Reworking an antibody Fv against CyaY: what each swap did at the interface

The target is the iron-sulfur cluster assembly protein CyaY from Myxococcota, a bacterial relative of frataxin; the sequence may be one domain of it. The binder is an antibody Fv, a heavy and a light variable domain. Structures and outcomes alike were computed, not measured, so every statement about binding here is a prediction. Residues are numbered sequentially along each chain as shown, not by an antibody scheme.

Target sequence: MERGRFAKLSSKALEHIDDWLGDLEHEDLDVDLAGDVLTLSFSDGGRFIINAHSAAGQIWMAANKDAWHFDYDEATDRWVASKNGDELMATVARTVGARLGQTITP

Starting design: VH: QVQLVQSGSELKKPGASVKVSCKASGYTSALAIMNWVRQAPGQGLEWMGWIEIDEGKPTYAQGFTGRFVFSLDTSVSTAYLQISSLKAEDTAVYYCAREDIGITYPSGDDPYSIVWGQGTTVTVSS VL: DIQMTQSPSTLSASVGDRVTITCRASQSVDNELAWYQQKPGKAPKLLIYKASNLQSGVPSRFSGSGSGTEFTLTISSLQPDDFATYYCQQLGSKHRTFGQGTKLEIK

Here is the predicted structure of the unmutated complex.
Amino acid sequence: MERGRFAKLSSKALEHIDDWLGDLEHEDLDVDLAGDVLTLSFSDGGRFIINAHSAAGQIWMAANKDAWHFDYDEATDRWVASKNGDELMATVARTVGARLGQTITP
Amino acid sequence: QVQLVQSGSELKKPGASVKVSCKASGYTSALAIMNWVRQAPGQGLEWMGWIEIDEGKPTYAQGFTGRFVFSLDTSVSTAYLQISSLKAEDTAVYYCAREDIGITYPSGDDPYSIVWGQGTTVTVSS
Amino acid sequence: DIQMTQSPSTLSASVGDRVTITCRASQSVDNELAWYQQKPGKAPKLLIYKASNLQSGVPSRFSGSGSGTEFTLTISSLQPDDFATYYCQQLGSKHRTFGQGTKLEIK
Repeated sequence: MERGRFAKLSSKALEHIDDWLGDLEHEDLDVDLAGDVLTLSFSDGGRFIINAHSAAGQIWMAANKDAWHFDYDEATDRWVASKNGDELMATVARTVGARLGQTITP
Repeated sequence: QVQLVQSGSELKKPGASVKVSCKASGYTSALAIMNWVRQAPGQGLEWMGWIEIDEGKPTYAQGFTGRFVFSLDTSVSTAYLQISSLKAEDTAVYYCAREDIGITYPSGDDPYSIVWGQGTTVTVSS
Repeated sequence: DIQMTQSPSTLSASVGDRVTITCRASQSVDNELAWYQQKPGKAPKLLIYKASNLQSGVPSRFSGSGSGTEFTLTISSLQPDDFATYYCQQLGSKHRTFGQGTKLEIK
């Protein structure tokens, strides 16, 4: 993927997640987007990281002890981890929801 | 605070093999890659490639896709660079450099961290 | 691969001088550029990441600027400890590349 296109698509994805999780206004979750790094900070001290990794052309995510490398799927307009088929938005919803003890919908 | 300790200097003959180790300590990181960098005597820095710590997937720079192999032993937090069929032009200092993404000190430290090993001198002479 | 060209190759300066080292990429790397300092027999030390961000513990006399294809490292008032070789590295592509280095020597 061309660098400029990756930057646009990945920035859109990170900004969307930032807006979505920020709009929850959950007292146990702080969301911070700084450049290409989105940090989800939980009141228990845990953190999830979502990063637009331009050199790899992928969105990288770490949550708990797991990590994902998402490729953009042009056909579906989604970010998908080729290793296991996990989709970015669903993965964020699942991992954040599990951490907060409630169901989170994209 | 990640620390990287590399194995000691190596003196080898042409045609031999060498395996350089790089042990990481003192940290927990969610996302990391280990770079390998070569510096021949009197020369600049040359990026050889990286290995993804979580998936063990290597990426090799152009010119390093043959005799150079990156690997991991996660049970001892160690990355390896193996060079086979050594040539005189392989004489260099070899560095490991670890990039951690999202490792931040809560007081607003950088979202990126790059830590270098001390380097391993490999000398190839007949 | 993206070619990185540093200039000058060697720079002679005196303590207290303001020095500028430049790095040019053959194609845009956005802000994905790092600056390193290396002293003889030592591993490189990160000074600047993402073109303009000062790494923790690096003196404030160091600064970075630029984006796209042209980047500058500036030392506002040169100190004795700053005599070293400096490298830029682009991290904007999968195949990263270093500039050839700039040796900063005492005049």

In the starting model, the heavy chain covered the target's strands. From CDR-H1, Leu31 packed on target Trp60, Met61 and Ala62, and Ile33 also lay against Trp60. In CDR-H2, Asp54 hydrogen-bonded to His69, with Glu52 and Glu55 close by. In CDR-H3, Ile101 met Asn51 and Trp60, and Pro111 met Val37. The light chain sat at the edge: Asp30 formed a salt bridge with target Arg3, and Lys50 formed one with target Asp36. This design was the first baseline, and any mutant that scored above the baseline replaced it.

1. Heavy Glu55Arg reversed a charge in CDR-H2, where Glu55 packed on target His69 and Lys83. The swap is predicted to be neutral, and the baseline stayed as it was. Arg55 still packed on His69 but no longer met Lys83, which is unsurprising for two positive side chains. Nearby, Glu52 moved its packing from His69 to Trp60, and light Lys94 lost a backbone hydrogen bond with target Ala55.

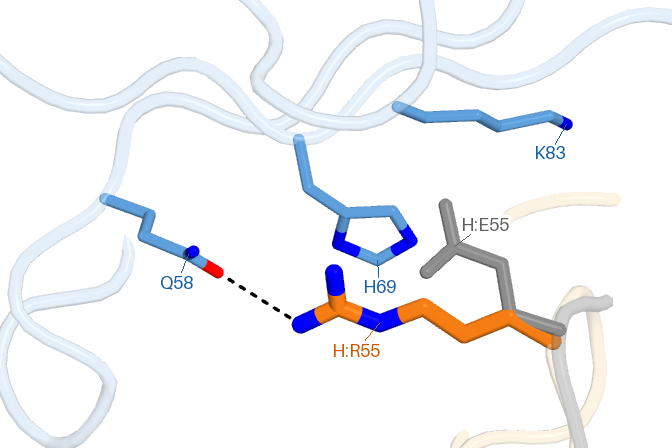
Heavy Glu55Arg beside target Gln58, His69 and Lys83, with the old side chain in gray, the new one in orange and the target's residues in blue. Dashes in these pictures mark polar contacts in a single prediction; the discussion ignores those that don't recur across predictions.

2. Heavy Ala30Leu enlarged a small side chain in CDR-H1 that only grazed target Ala62 and Ala67. This mutant scored above the baseline and became the new one. Leu30 packed on Ala62 and Lys65, while neighboring Leu31 gained contact with Ile49. The likely reason is that leucine offers more apolar surface than alanine to this part of the target.

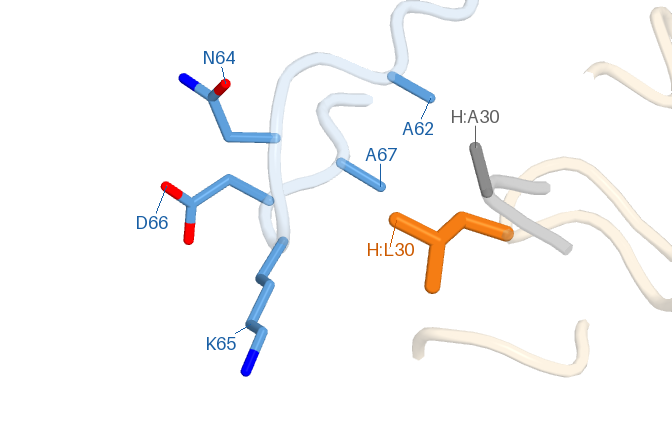
Heavy Ala30Leu beside target Ala62, Asn64, Lys65, Asp66 and Ala67.

3. Heavy Leu31Thr put a smaller, more polar residue next door in CDR-H1. Leu31 had packed on target Ile49, Trp60, Met61 and Ala62. The swap is predicted to be strongly deleterious, so the baseline was kept. The model no longer placed the mutant reliably on the target, leaving no contacts to compare. Threonine probably supplies too little apolar surface for this largely hydrophobic patch.

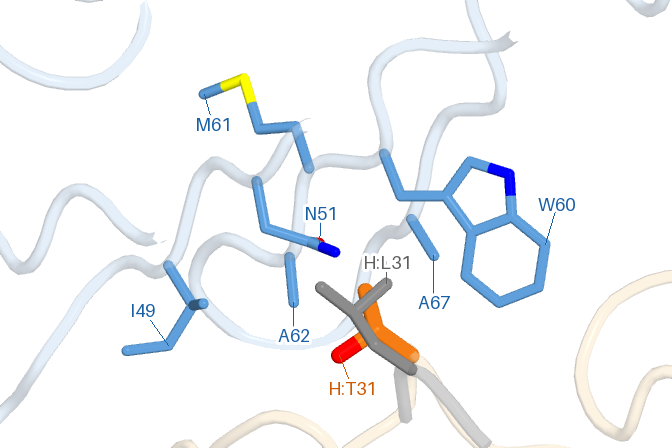
Heavy Leu31Thr beside target Ile49, Asn51, Trp60, Met61, Ala62 and Ala67.

4. Light Gly92Ser added a small polar side chain in CDR-L3, at a glycine lying loosely near target Arg3, Ser54 and Ala55. Its score matched the baseline's, a neutral prediction, and the swap was not carried forward. Ser92 did pack on Arg3 and hydrogen-bond to it, so a new polar contact here was evidently not enough to lift the predicted binding.

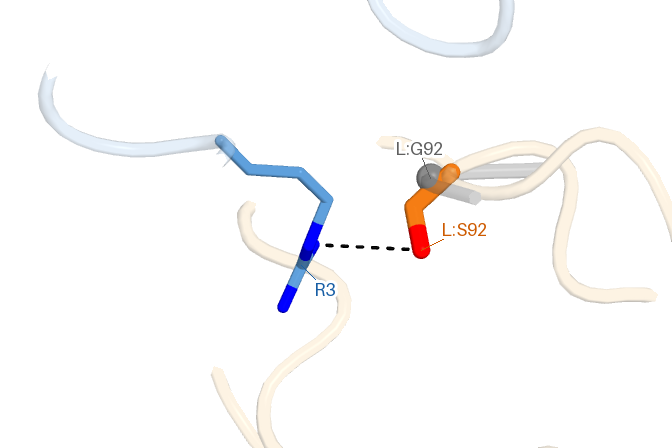
Light Gly92Ser beside target Arg3.

5. Heavy Ile33Leu exchanged one apolar side chain for another of the same size in CDR-H1, where Ile33 packed on target Trp60. The mutant scored below the baseline and was dropped. Leu33 still packed on Trp60, but Leu30 lost its contact with Lys65. The different branching of leucine may fit less well, though the contacts only partly explain the drop.

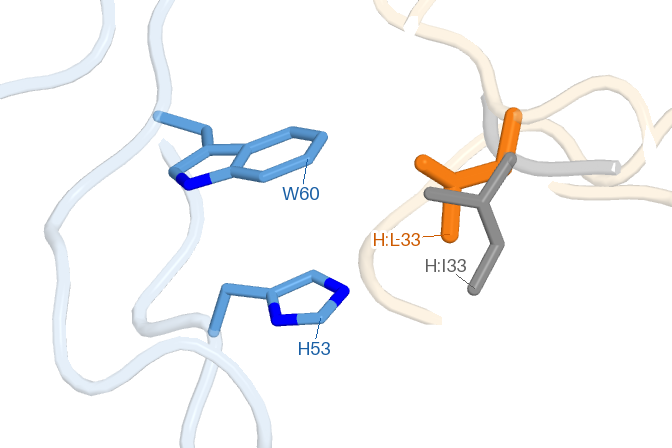
Heavy Ile33Leu beside target His53 and Trp60.

6. Light Val29Ile lengthened an apolar side chain in CDR-L1 that made only marginal contact with target Arg3. No real change in binding is predicted: the swap is neutral, and the baseline stood. The backbones of Ile29 and light Gly92 both gained hydrogen bonds to Arg3. Those extra bonds did not translate into a better score, and the contacts do not show why.

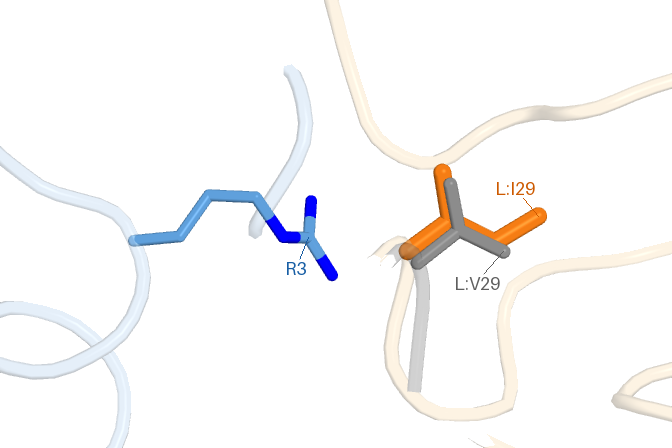
Light Val29Ile beside target Arg3.

7. Two swaps came together: heavy Glu55Pro in CDR-H2, where Glu55 packed on target His69, and light Gly92Leu in CDR-L3, where the glycine skimmed Arg3, Ser54 and Ala55. The pair scored far below the baseline, which was retained. No trustworthy placement on the target emerged, so neither new side chain can be assigned contacts. Proline stiffens a loop and leucine is much bulkier than glycine; either could be to blame, and this mutant cannot separate them.

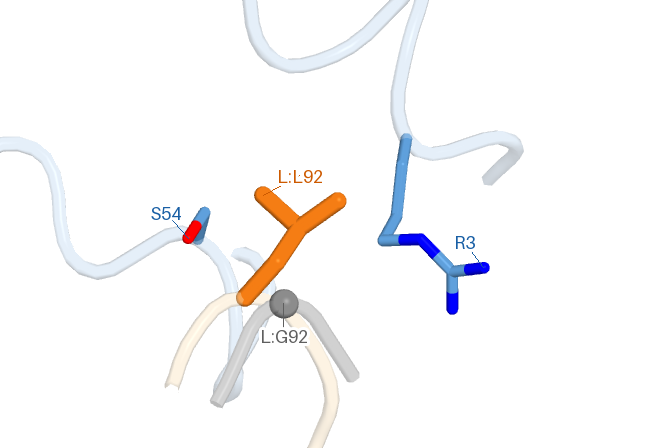
Light Gly92Leu, one of the two swaps, beside target Arg3 and Ser54.

8. Light Gly92Val placed a mid-sized, branched apolar side chain at the same CDR-L3 position, where glycine had little contact with target Arg3, Ser54 and Ala55. It is predicted to be beneficial, and the mutant became the baseline. Val92 packed on Arg3. A plausible reading is that valine covers the carbon-rich part of the arginine side chain, adding apolar contact that glycine lacks and that the smaller, polar serine supplies less well.

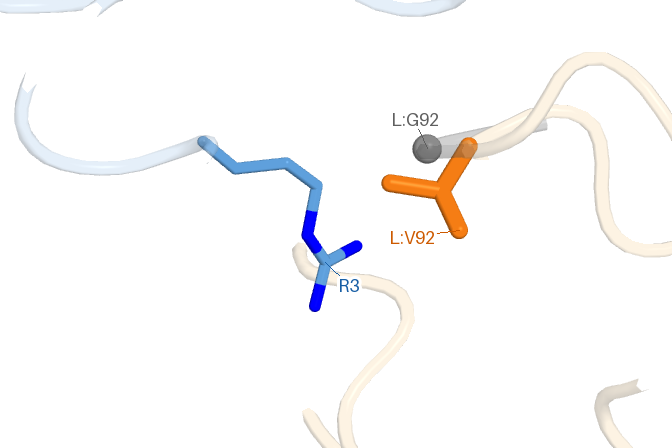
Light Gly92Val beside target Arg3.

9. Heavy Ile101Leu was another exchange of equal-sized apolar residues, this time in CDR-H3, where Ile101 packed on target Val37 and Asn51. The prediction is deleterious, and the baseline did not change. Leu101 packed on His53 and Trp60 instead, giving up both earlier contacts. The side chain's shape seems to matter here, since its size and polarity barely changed.

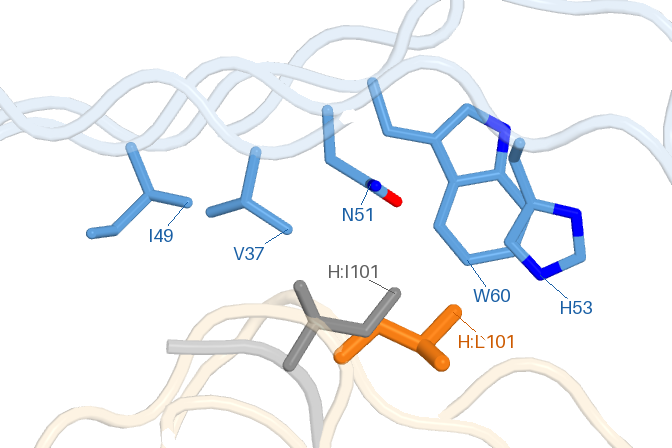
Heavy Ile101Leu beside target Val37, Ile49, Asn51, His53 and Trp60.

10. Heavy Asp54Ile and heavy Gly102Asp were made together. In CDR-H2, Asp54 packed on target Ala67 and His69 and hydrogen-bonded to His69; in CDR-H3, Gly102 sat at the margin near Arg47 and Ile49. The double mutant scored far below the baseline and went no further. Its predicted complex was too uncertain to read contacts from. Isoleucine cannot replace aspartate's hydrogen bond to His69, which may have contributed, but the share of each swap is unknown.

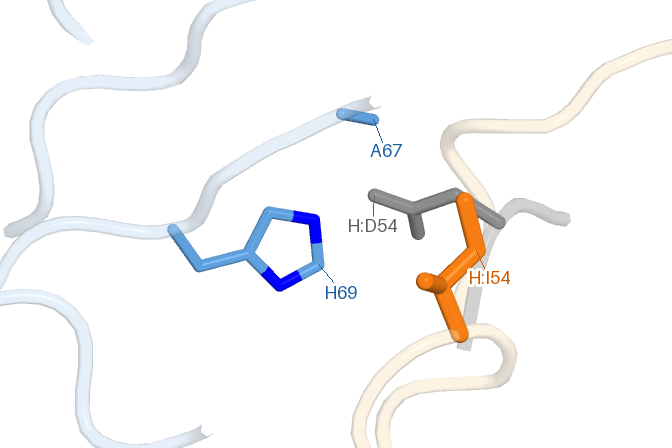
Heavy Asp54Ile, one of the two swaps, beside target Ala67 and His69.

11. Heavy Ile103Asn replaced an apolar residue with a polar one in CDR-H3, at a position with no steady contact with the target. Predicted binding was level with the baseline, making the swap neutral, and it was not kept. The backbone of Asn103 formed a hydrogen bond to target Arg47. That bond does not depend on the asparagine side chain, and by itself it brought no predicted gain.

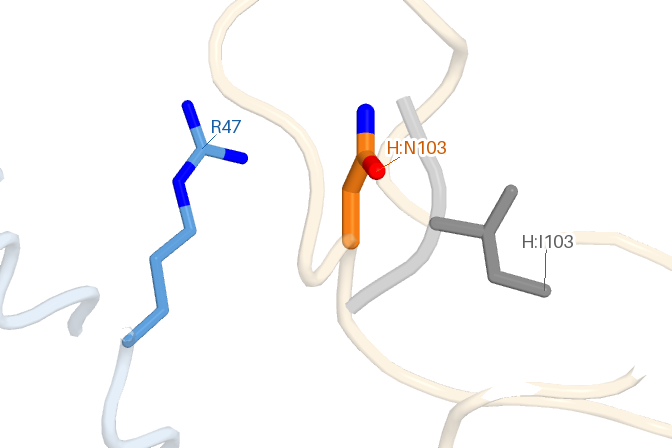
Heavy Ile103Asn beside target Arg47.

12. Heavy Asp54Lys and heavy Glu55Lys together turned two negative CDR-H2 residues positive. Asp54 packed on target Ala67 and His69 and hydrogen-bonded to His69, while Glu55 packed on His69. The pair is predicted to be strongly deleterious, and the baseline remained. Once more the model found no dependable binding arrangement. Two added positive charges probably suit a surface carrying Lys65 and Lys83 poorly. Glu55Arg alone had been neutral in the starting design, which casts more suspicion on position 54 without proving it.

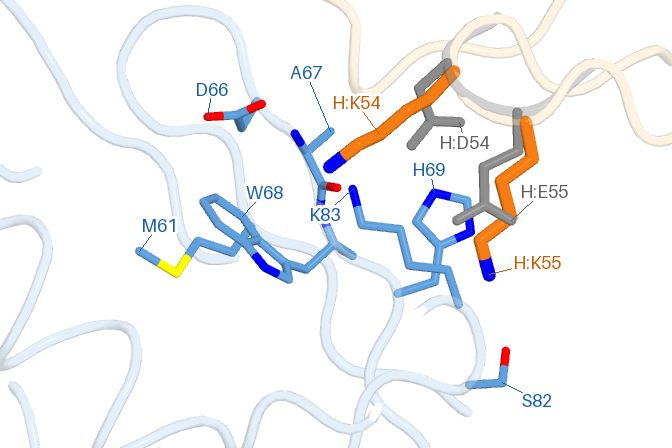
Heavy Asp54Lys and Glu55Lys, laid onto the earlier design's pose, beside target Met61, Asp66, Ala67, Trp68, His69, Ser82 and Lys83.

13. Heavy Glu55Asp shortened an acidic side chain in CDR-H2 that packed on target His69, and light Val29Leu altered an apolar one in CDR-L1 that lightly touched Arg3. Together they scored below the baseline, so neither was adopted. Asp55 now had only slight contact with His69, while Leu29 met Arg3 as weakly as valine had. The shorter reach of aspartate is the likelier cause, although the two swaps were not tested apart.

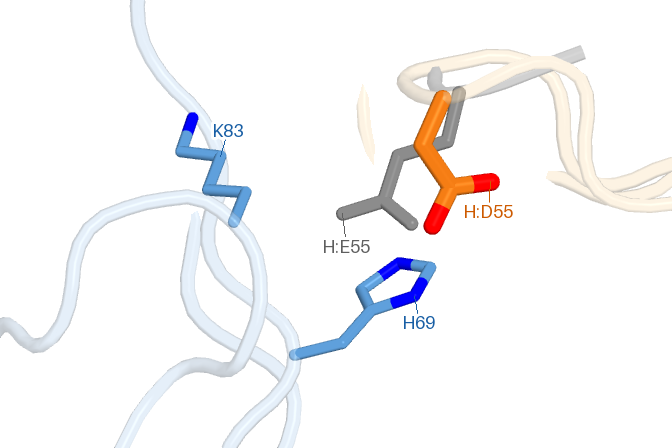
Heavy Glu55Asp, one of the two swaps, beside target His69 and Lys83.

14. Heavy Pro111Leu changed an apolar residue in CDR-H3 that packed on target Val37. The mutant scored above the baseline and took its place. Leu111 packed on Val37 too, so the contact partner was the same. Leucine's larger, more flexible side chain may fill the space against this valine better, but the contacts alone do not establish that.

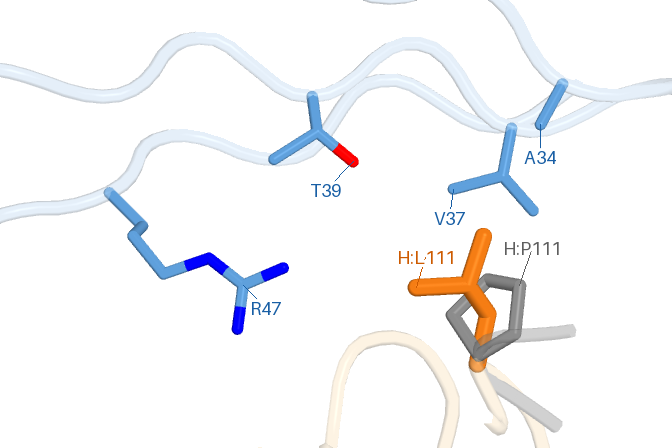
Heavy Pro111Leu beside target Ala34, Val37, Thr39 and Arg47.

15. Heavy Leu30Asn and heavy Trp50Met were combined. In CDR-H1, Leu30 packed on target Lys65, Asp66 and Ala67; in CDR-H2, Trp50 was only loosely in touch with His53 and Ala55. The pair is predicted to be highly deleterious, and the baseline was left alone. The modelled complex gave no interface firm enough to interpret. Asparagine gives up leucine's apolar contact and methionine gives up a large aromatic ring, so either loss could matter.

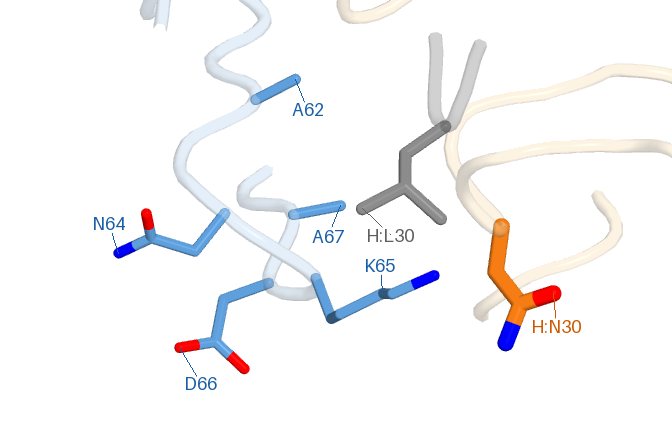
Heavy Leu30Asn, one of the two swaps, beside target Ala62, Asn64, Lys65, Asp66 and Ala67.

16. Heavy Gly102Asn and light Ser28Arg were also made as a pair. In CDR-H3, Gly102 just brushed target Ile49; in CDR-L1, the backbone of Ser28 hydrogen-bonded to Arg3. This mutant is predicted to be beneficial and became the baseline. Asn102 itself had no steady contact, and Arg28 kept the same backbone bond. Elsewhere in CDR-H3, Ile101 packed on Ile49, and the backbones of Ile103 and Tyr105 hydrogen-bonded to Arg47. The gain may come from this resettled loop, but the swaps were not separated.

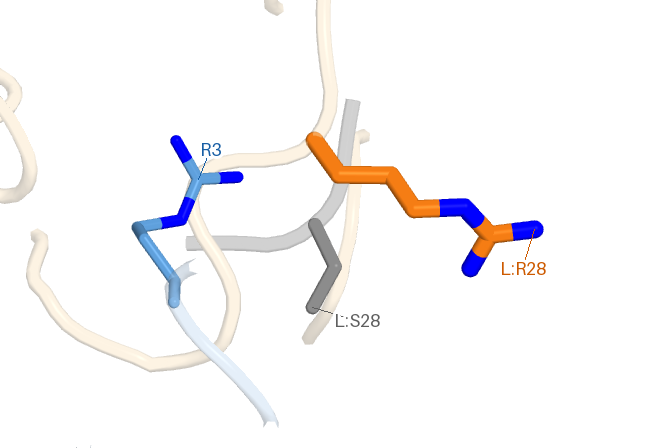
Light Ser28Arg, one of the two swaps, beside target Arg3.

This last mutant was the best design overall, predicted to bind far better than the start. It carried heavy Ala30Leu, Gly102Asn and Pro111Leu, and light Ser28Arg and Gly92Val.

Final design: VH: QVQLVQSGSELKKPGASVKVSCKASGYTSLLAIMNWVRQAPGQGLEWMGWIEIDEGKPTYAQGFTGRFVFSLDTSVSTAYLQISSLKAEDTAVYYCAREDINITYPSGDDLYSIVWGQGTTVTVSS VL: DIQMTQSPSTLSASVGDRVTITCRASQRVDNELAWYQQKPGKAPKLLIYKASNLQSGVPSRFSGSGSGTEFTLTISSLQPDDFATYYCQQLVSKHRTFGQGTKLEIK

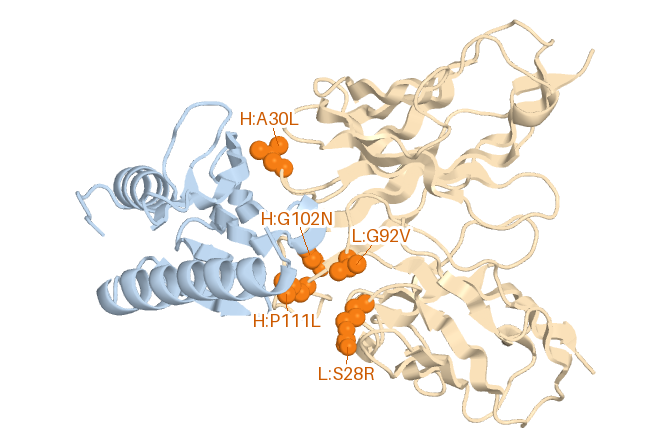
The whole final complex, with the target in pale blue, the binder in pale orange and the side chains that differ from the start as orange spheres.

What this target wants from a binder, as far as the predictions show, is an apolar heavy-chain core with acidic residues beside it. In CDR-H1, they favor leucine at heavy 30, against Lys65, Asp66 and Ala67, and at heavy 31, against Ile49, Trp60, Met61 and Ala62. Threonine at 31 was costly; asparagine at 30 was tested only alongside the loss of Trp50. Isoleucine is preferred to leucine at heavy 33, facing Trp60, and at heavy 101, facing Val37, Ile49 and Asn51. Leucine is preferred to proline at heavy 111, against Val37.

In CDR-H2, the predictions favor keeping Asp54, which hydrogen-bonds to His69, though both swaps there came with another change. Position 55 looks more tolerant: arginine was neutral, while aspartate, proline and lysine appeared only in losing pairs. Adding positive charge across both positions is best avoided.

On the light chain, valine at 92 is favored against Arg3; serine was neutral, and leucine remains unresolved. Lys50 kept its salt bridge with Asp36 and was never varied. Light Glu32, a negative charge near that same Asp36, is a possible weak spot that no mutant tested. Finally, extra hydrogen bonds to Arg3 or Arg47 did not reliably raise the score, so a new contact in a model is not, by itself, evidence of better binding.